A protein surface that mixes hydrophobic side chains with long, charged ones poses an awkward chemical problem, because a binder must shield the first kind from water without stranding the second. The site examined here, on the small ribosomal subunit protein bS6 from Phytoplasma, presented such a mixture across strands, loops and part of a helix.

Target sequence: MKEYELMYIIKPNISLEKAQEIVENLNKNFLKNKDINYFEEITSTPVELKELAYPIKKFKQGYYVQSTIKADNTFVEKFNQLMKITEEIIRFLIIKK

Starting minibinder, 87 residues: NPNEINPGELMDAVFETVYLLMPDLDFRAGGSLERDPDTGIQTFILEIWYADGDPNEIAKKLTFKAKTFTDLVAEMRKKIKELEAAQ

Computed backbone of the complex, before any changes:
């Protein structure tokens, strides 16, 4: 079991409600694969629209989400795969503590 | 505490560096940092997905791996020089 900090940014041209739905669905997907990933809990900061330090694809803002999760050592690949297939995500980072 | 990295600050630093080095690209980027809490050994991995303006092209991917942020930036600069020289 290792602790991970996750950070990702959702494109700003959707509503806050849609951004919150994306976060909820991602959290469900982080929890869904019990046979591959063991974890105890996920804690996420409130979804918040913020200015980007530098533009991404002409976007100057984005919805910042930071989460903490405890999972086994396969979670980094799972997180990266989910981020890559979720088109609304424009940036992401995972830190193994 | 130097062992507690703020993910937002790290993300901004990585993506600022990518923007400064490759300012003309539309890109998505994701990274990971692994740190052993007992030894302090860390590994940065950065992947960048981008289109280079070719309308028939699938997204290109660059991958960088380094033990420090400074070394990561050095690897990125080296790759950009190689791409420019290959023209």
């Amino acid at each position: 079991m290792k602790e991970y900090e996750l950070m990702y940014i959702i494109k700003p041209n959707i509503s806050l409600e849609k951004a919150q739905e994306i976060v909820e669905n991602l959290n469900k997907n982080f929890l869904k694969n019990k046979d591959i990933n063991y974890f105890e809990e996920i804690t996420s900061t409130p979804v918040e629209l913020k200015e980007l330090a530098y533009p991404i694809k002409k976007f100057k803002q984005g919805y910042y989400v930071q989460s903490t999760i405890k999972a086994d050592n396969t979670f980094v690949e799972k997180f990266n795969q989910l981020m890559k297939i979720t088109e609304e995500i424009i940036r992401f980072l995972i830190i193994k503590k | 505490n130097p062992n507690e990295i703020n993910p937002g600050e790290l993300m901004d630093a990585v993506f600022e560096t990518v923007y400064l080095l490759m300012p003309d690209l539309d890109f998505r980027a994701g990274g990971s940092l692994e740190r052993d809490p007992d030894t302090g050994i860390q590994t940065f991995i950065l992947e960048i997905w981008y289109a280079d303006g070719d309308p028939n092209e699938i997204a290109k991917k660059l991958t960088f791996k380094a033990k420090t942020f400074t070394d990561l930036v050095a690897e990125m600069r080296k790759k950009i020089k190689e791409l420019e020289a290959a023209q």

All structures and binding effects described here were predicted, not measured. Each mutant was compared with the template, the best design obtained up to that point. The first template was the starting design, which could not be placed reliably on the target.

For binding to the target, the combination of F15I, E16Q and S32K was predicted to be detrimental. It removed an aromatic ring and a negative charge from the binder's first helix and added a positive charge to its first strand. Neither design had a dependable pose, so contacts could not explain the loss.

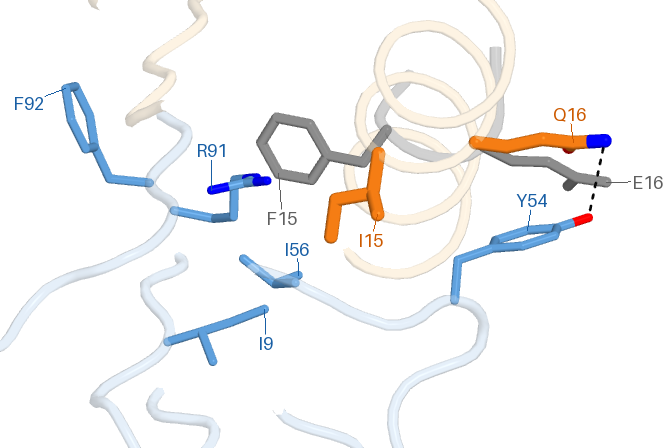
F15I and E16Q near target Ile9, Tyr54 and Arg91, with old side chains in gray, new ones in orange and target residues in blue. The close-ups each come from a single predicted structure, whose polar contacts are dashed; the text counts only contacts that most of the models share.

With P7L and E34H, the modelled binder held the target about as firmly. Leu7, in the first helix, lay against target Glu5, Leu6, Met7, Leu93 and Ile95, while His34, in the first strand, grazed target Lys96. A defined pose had emerged without a clear advantage, and the template was kept.

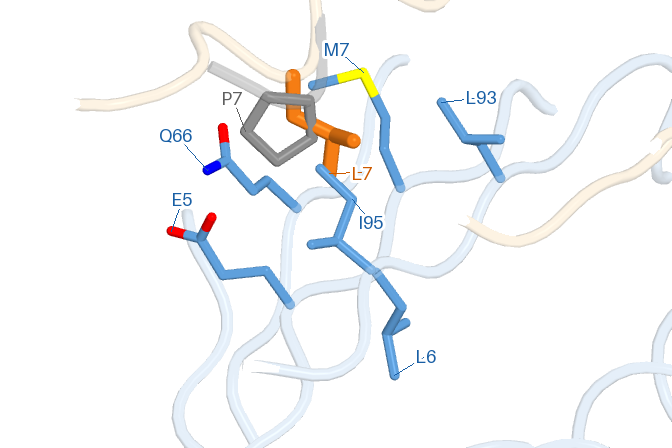
P7L beside target Glu5, Met7, Leu93 and Ile95.

For G30N with S32V, predicted binding was lower. Both substitutions added bulk to the first strand, but the mutant had no trustworthy placement from which to infer a cause.

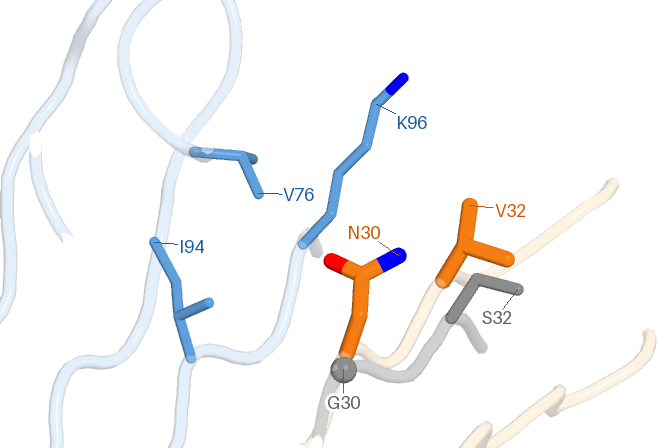
G30N and S32V near target Val76, Ile94 and Lys96, with the old binder superimposed on the new pose.

With P7Y, computed binding went down. An aromatic ring at this helical position did not yield the defined pose seen with P7L and E34H, and no contacts were available to explain the decline.

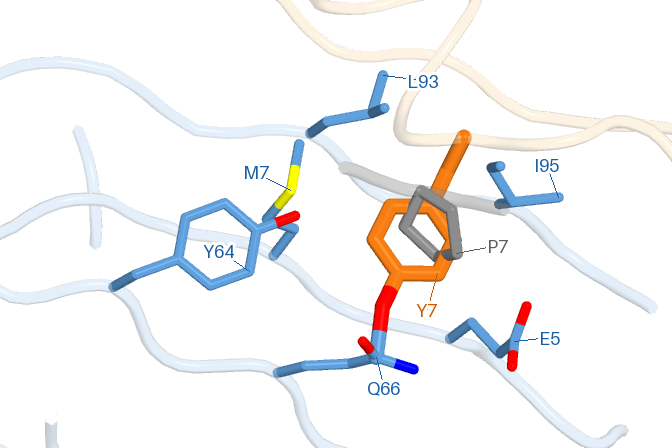
P7Y near target Glu5, Met7, Tyr64 and Ile95.

Together, L25E and F27Y were expected to improve binding. The previously unplaced binder now adopted a defined pose. Tyr27, in the first strand, rested against target Arg91 and formed hydrogen bonds to it, including one through the backbone, while Glu25, in the preceding loop, brushed target Lys57. A hydroxyl and a carboxylate plausibly suited this basic patch, although their contributions were not separated. This mutant became the template.

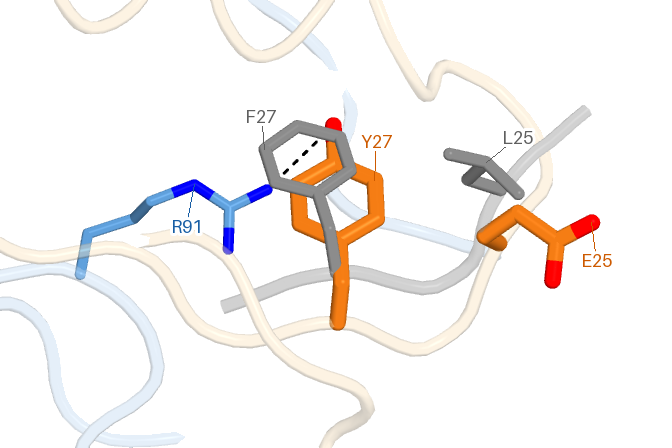
L25E and F27Y with target Arg91.

For binding to the target, G30V was predicted to be strongly detrimental. Gly30, in the first strand, had made only glancing contact with target Phe92, yet with valine the pose became uncertain. The strand may have depended on the close approach or backbone freedom that glycine allows.

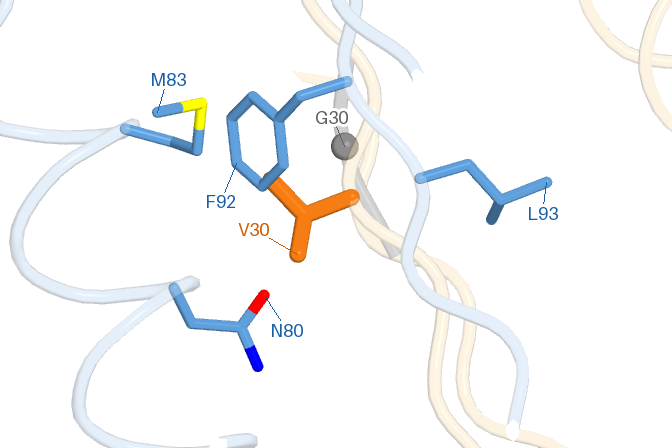
G30V overlaid on the template's pose, near target Asn80, Met83 and Phe92.

With E25R, G30S and E47N, the modelled binder held the target far less firmly. The substitutions put a positive charge near target Lys57, replaced the glycine beside target Phe92, and removed the salt bridge between Glu47, in the binder's second strand, and target Lys84. No reliable pose remained, and the loss could not be assigned to any one change.

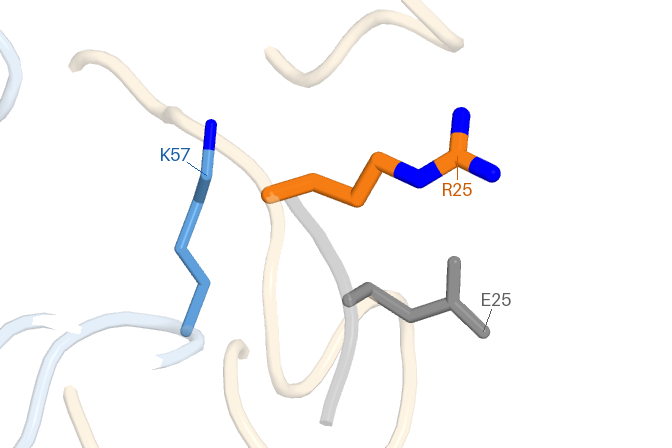
E25R overlaid on the template's pose, beside target Lys57.

For G30R, predicted binding was much lower. The light contact with target Phe92 gave way to an unresolved interface. A flexible, charged side chain had fared as poorly as a branched, hydrophobic one, suggesting that the loss of glycine itself mattered.

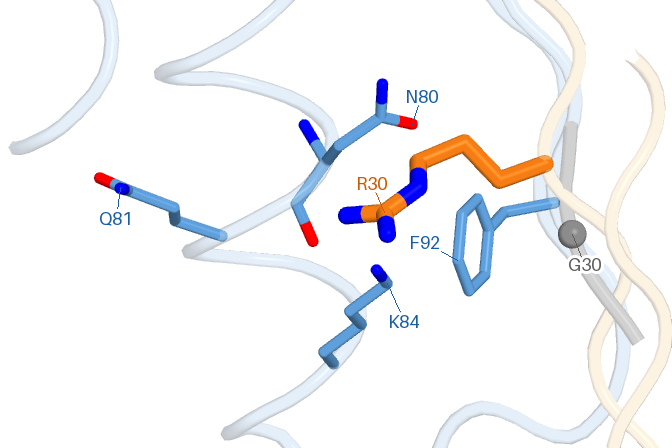
G30R overlaid on the template's pose, near target Asn80, Lys84 and Phe92.

When P7A, Y19F and G30N were combined, computed binding fell sharply. In the template's first helix, Pro7 had rested on target Glu5 and Ile95, and Tyr19 on target Pro55. The mutant could not be positioned with confidence, and because Gly30 also changed, the cost of losing the proline ring or the tyrosine hydroxyl remained unknown.

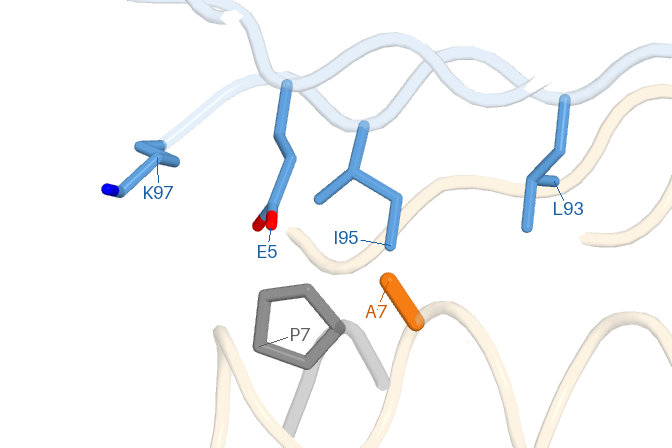
P7A near target Glu5, Leu93 and Ile95.

R28Q, A29P and L33H were together expected to weaken binding greatly. All three lay in the first strand. Arg28 had hydrogen-bonded to the backbone of target Met83, Lys84, Thr86 and Ile89. Ala29 had paired backbone to backbone with target Ile90 and Phe92, as had Leu33 with target Ile94. Glutamine lacks arginine's reach and charge, proline has no amide hydrogen to donate, and histidine is more polar than leucine, so each could have contributed to the disappearance of a defined pose.

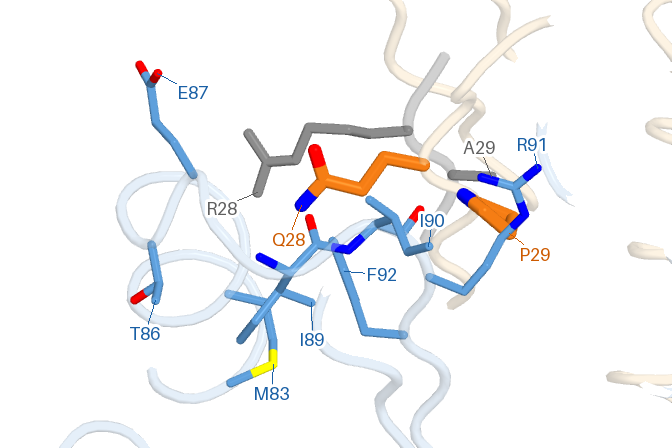
R28Q and A29P overlaid on the template's pose, near target Met83, Thr86, Ile90 and Phe92.

For binding to the target, G30A was predicted to be severely detrimental. Even a methyl group at the position beside target Phe92 left the binder without a dependable placement, strengthening the inference that glycine was specifically favored there.

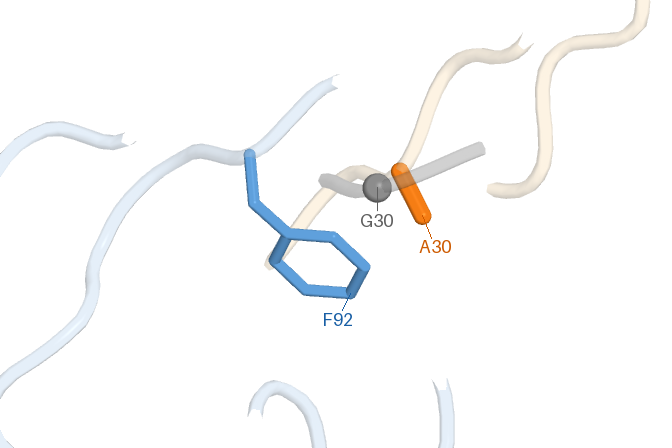
G30A beside target Phe92.

With D26I and L33F, the modelled binder held the target less firmly. Asp26, in the loop, had formed a salt bridge with target Lys57, which isoleucine could not reproduce. Leu33 had fitted against target Ile95, where a rigid ring may have been harder to accommodate. The mutant's pose was too uncertain to distinguish these explanations.

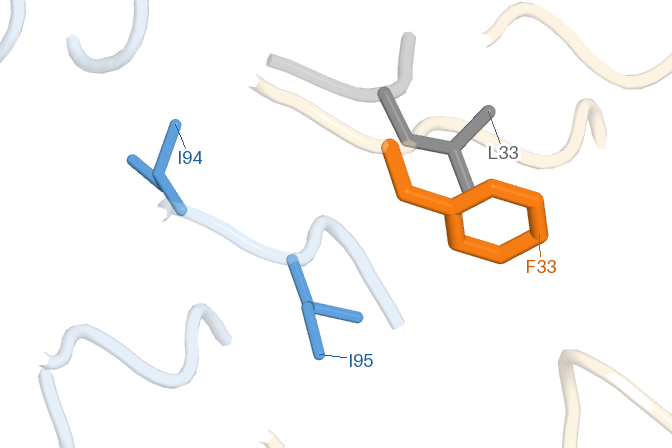
L33F beside target Ile94 and Ile95.

For L33N, predicted binding was lower. Asparagine could in principle have kept the backbone pairing with target Ile94, but no convincing pose emerged. Its short, polar side chain was probably a poor replacement for leucine against target Ile95.

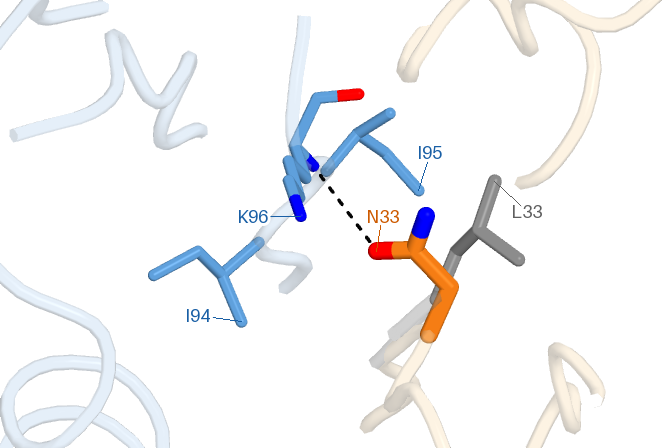
L33N near target Ile94, Ile95 and Lys96.

With Y19R and G30A, computed binding dropped steeply. The ring that had lain against target Pro55 was gone, as was the glycine near target Phe92, and the interface was no longer defined. Since G30A alone had caused a large loss, little could be concluded about Arg19.

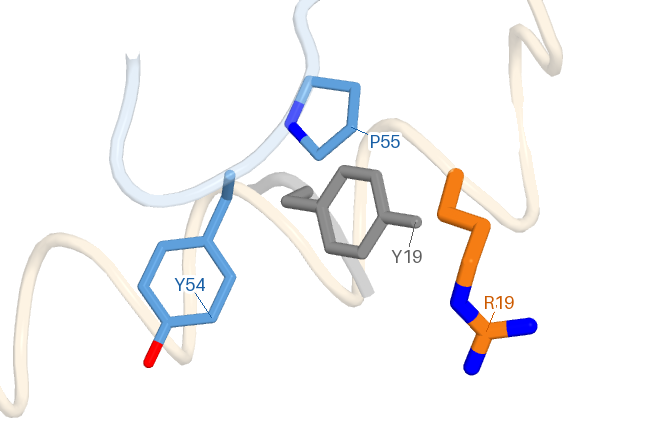
Y19R overlaid on the template's pose, beside target Tyr54 and Pro55.

G30N alone was expected to weaken binding. The arrangement beside target Phe92 again became uncertain, although the penalty was smaller than with alanine, valine or arginine. Size alone therefore did not explain the series. Asparagine tolerates some backbone conformations otherwise typical of glycine, which may have softened the loss.

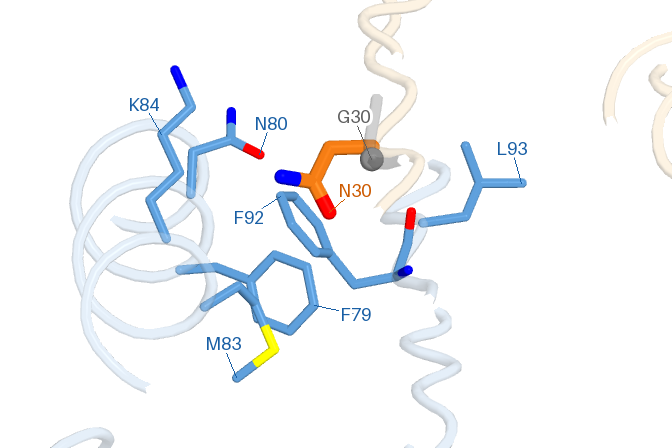
G30N overlaid on the template's pose, near target Asn80, Met83 and Phe92.

For binding to the target, E16R was predicted to be beneficial. Both side chains at this first-helix position lay against target Tyr54, but elsewhere binder Pro7 gained contact with target Met7, and binder Asp12 gained a hydrogen bond to target Tyr64. Arginine can interact favorably with aromatic rings, and the distant gains suggested a small resettling of the helix. The substitution was carried into the template.

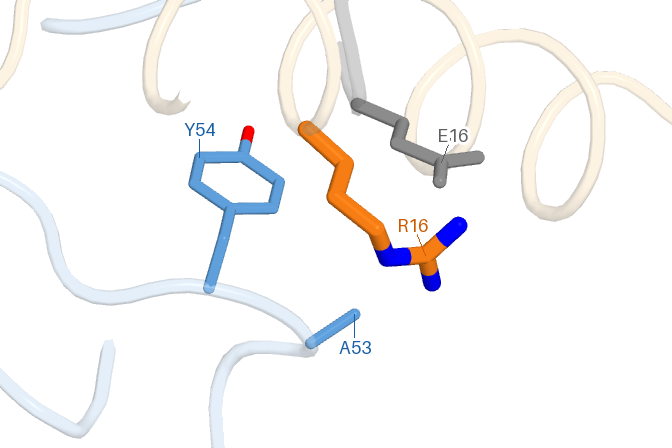
E16R beside target Ala53 and Tyr54.

With D26W and L33I, the modelled binder held the target far less firmly. In this template, Asp26 had only skimmed target Lys57, while Leu33 had paired with the backbone of target Ile94 and Lys96 and leaned on Ile95. The mutant lacked a reliable pose. Either a bulky indole in the loop or altered side-chain branching in the strand could have been responsible.

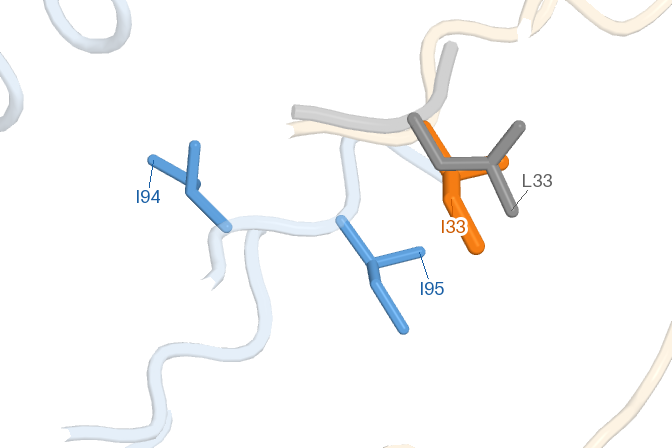
L33I beside target Ile94 and Ile95.

For R16V with D52Y, predicted binding was lower. Val16 still touched target Tyr54, but binder Pro7 lost its contact with target Met7. Loop position 52 made no persistent target contact as either residue, which made the removal of arginine the likelier, though unproven, cause.

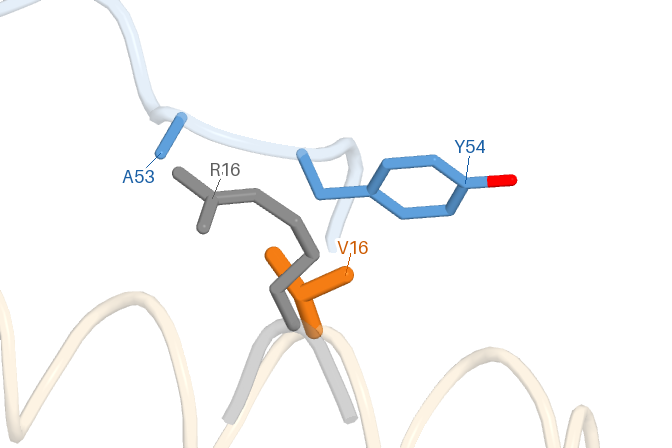
R16V beside target Ala53 and Tyr54.

When M11Q, Y19H and E47W were combined, computed binding rose greatly. In the first helix, Met11 had contacted target Met7, Tyr8, Ile9, Arg91, Phe92 and Leu93, whereas Gln11 retained only Met7 and Leu93. His19 kept the tyrosine's contact with target Tyr54 and replaced packing against target Pro55 with a hydrogen bond to its backbone. Trp47 gave up the glutamate's salt bridge with target Lys84 and lay against target Asn80.

Elsewhere, binder Asp12 left target Ala53 to pack against and hydrogen-bond with Tyr54. Binder Val14 gained contact with target Leu93 as binder Leu10 lost it, and binder Pro7 parted from target Met7, so that contact was evidently dispensable. The helix appeared to have found a better seat, although no single substitution could be credited. All three were retained.

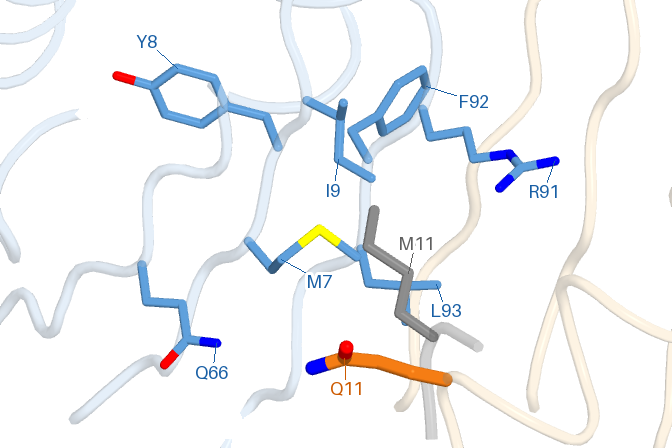
M11Q among target Met7, Ile9, Arg91 and Leu93.

This mutant was the best design overall. It carried M11Q, E16R, Y19H, L25E, F27Y and E47W, and was predicted to bind far better than the starting design, through a confidently modelled interface.

Final sequence: NPNEINPGELQDAVFRTVHLLMPDEDYRAGGSLERDPDTGIQTFILWIWYADGDPNEIAKKLTFKAKTFTDLVAEMRKKIKELEAAQ

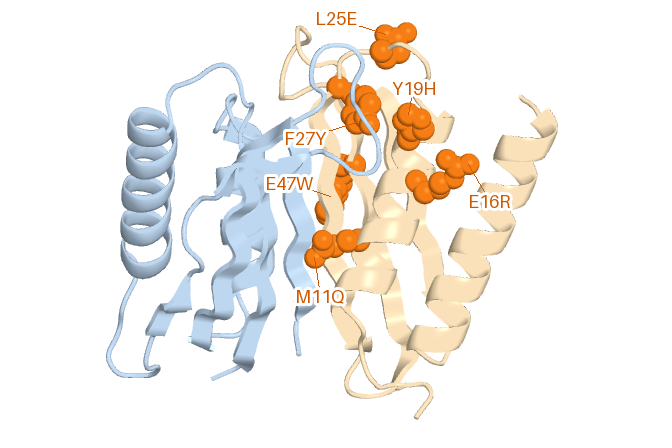
The final complex, with the target in pale blue, the binder in pale orange and side chains that differ from the start as orange spheres.

Overall, the predictions favored a binder that extended the target's sheet, with the backbones of Ala29, Gly31 and Leu33 pairing along target Ile90, Phe92, Ile94 and Lys96. Within that binder strand, they favored glycine at position 30 and leucine at position 33, against target Ile95. Tyr27 supplied a hydrogen-bonding aromatic side chain for target Arg91, and Arg28 a long donor that reached the target backbone between Met83 and Ile89.

Around the strand, the favored design matched hydrophobic and polar patches separately. Binder Ile5, Pro7, Leu10, Val14, Phe15 and Phe44, joined by Gln11, covered target Met7, Leu93 and Ile95. Binder Asp12, Arg16 and His19 gathered around target Tyr54, with arginine the only individually demonstrated gain. The binder's acidic loop at positions 24 to 26 met target Lys57 and Lys58, while its large aromatic residues Trp47 and Trp49 covered target Asn80, Lys84 and Phe92.

The predictions disfavored every tested replacement of Gly30, as well as asparagine at position 33. Less certainly, because these changes came in combinations, they also disfavored other replacements of Leu33, proline within the pairing strand, hydrophobic residues at position 26, and removal of Arg16 or Arg28.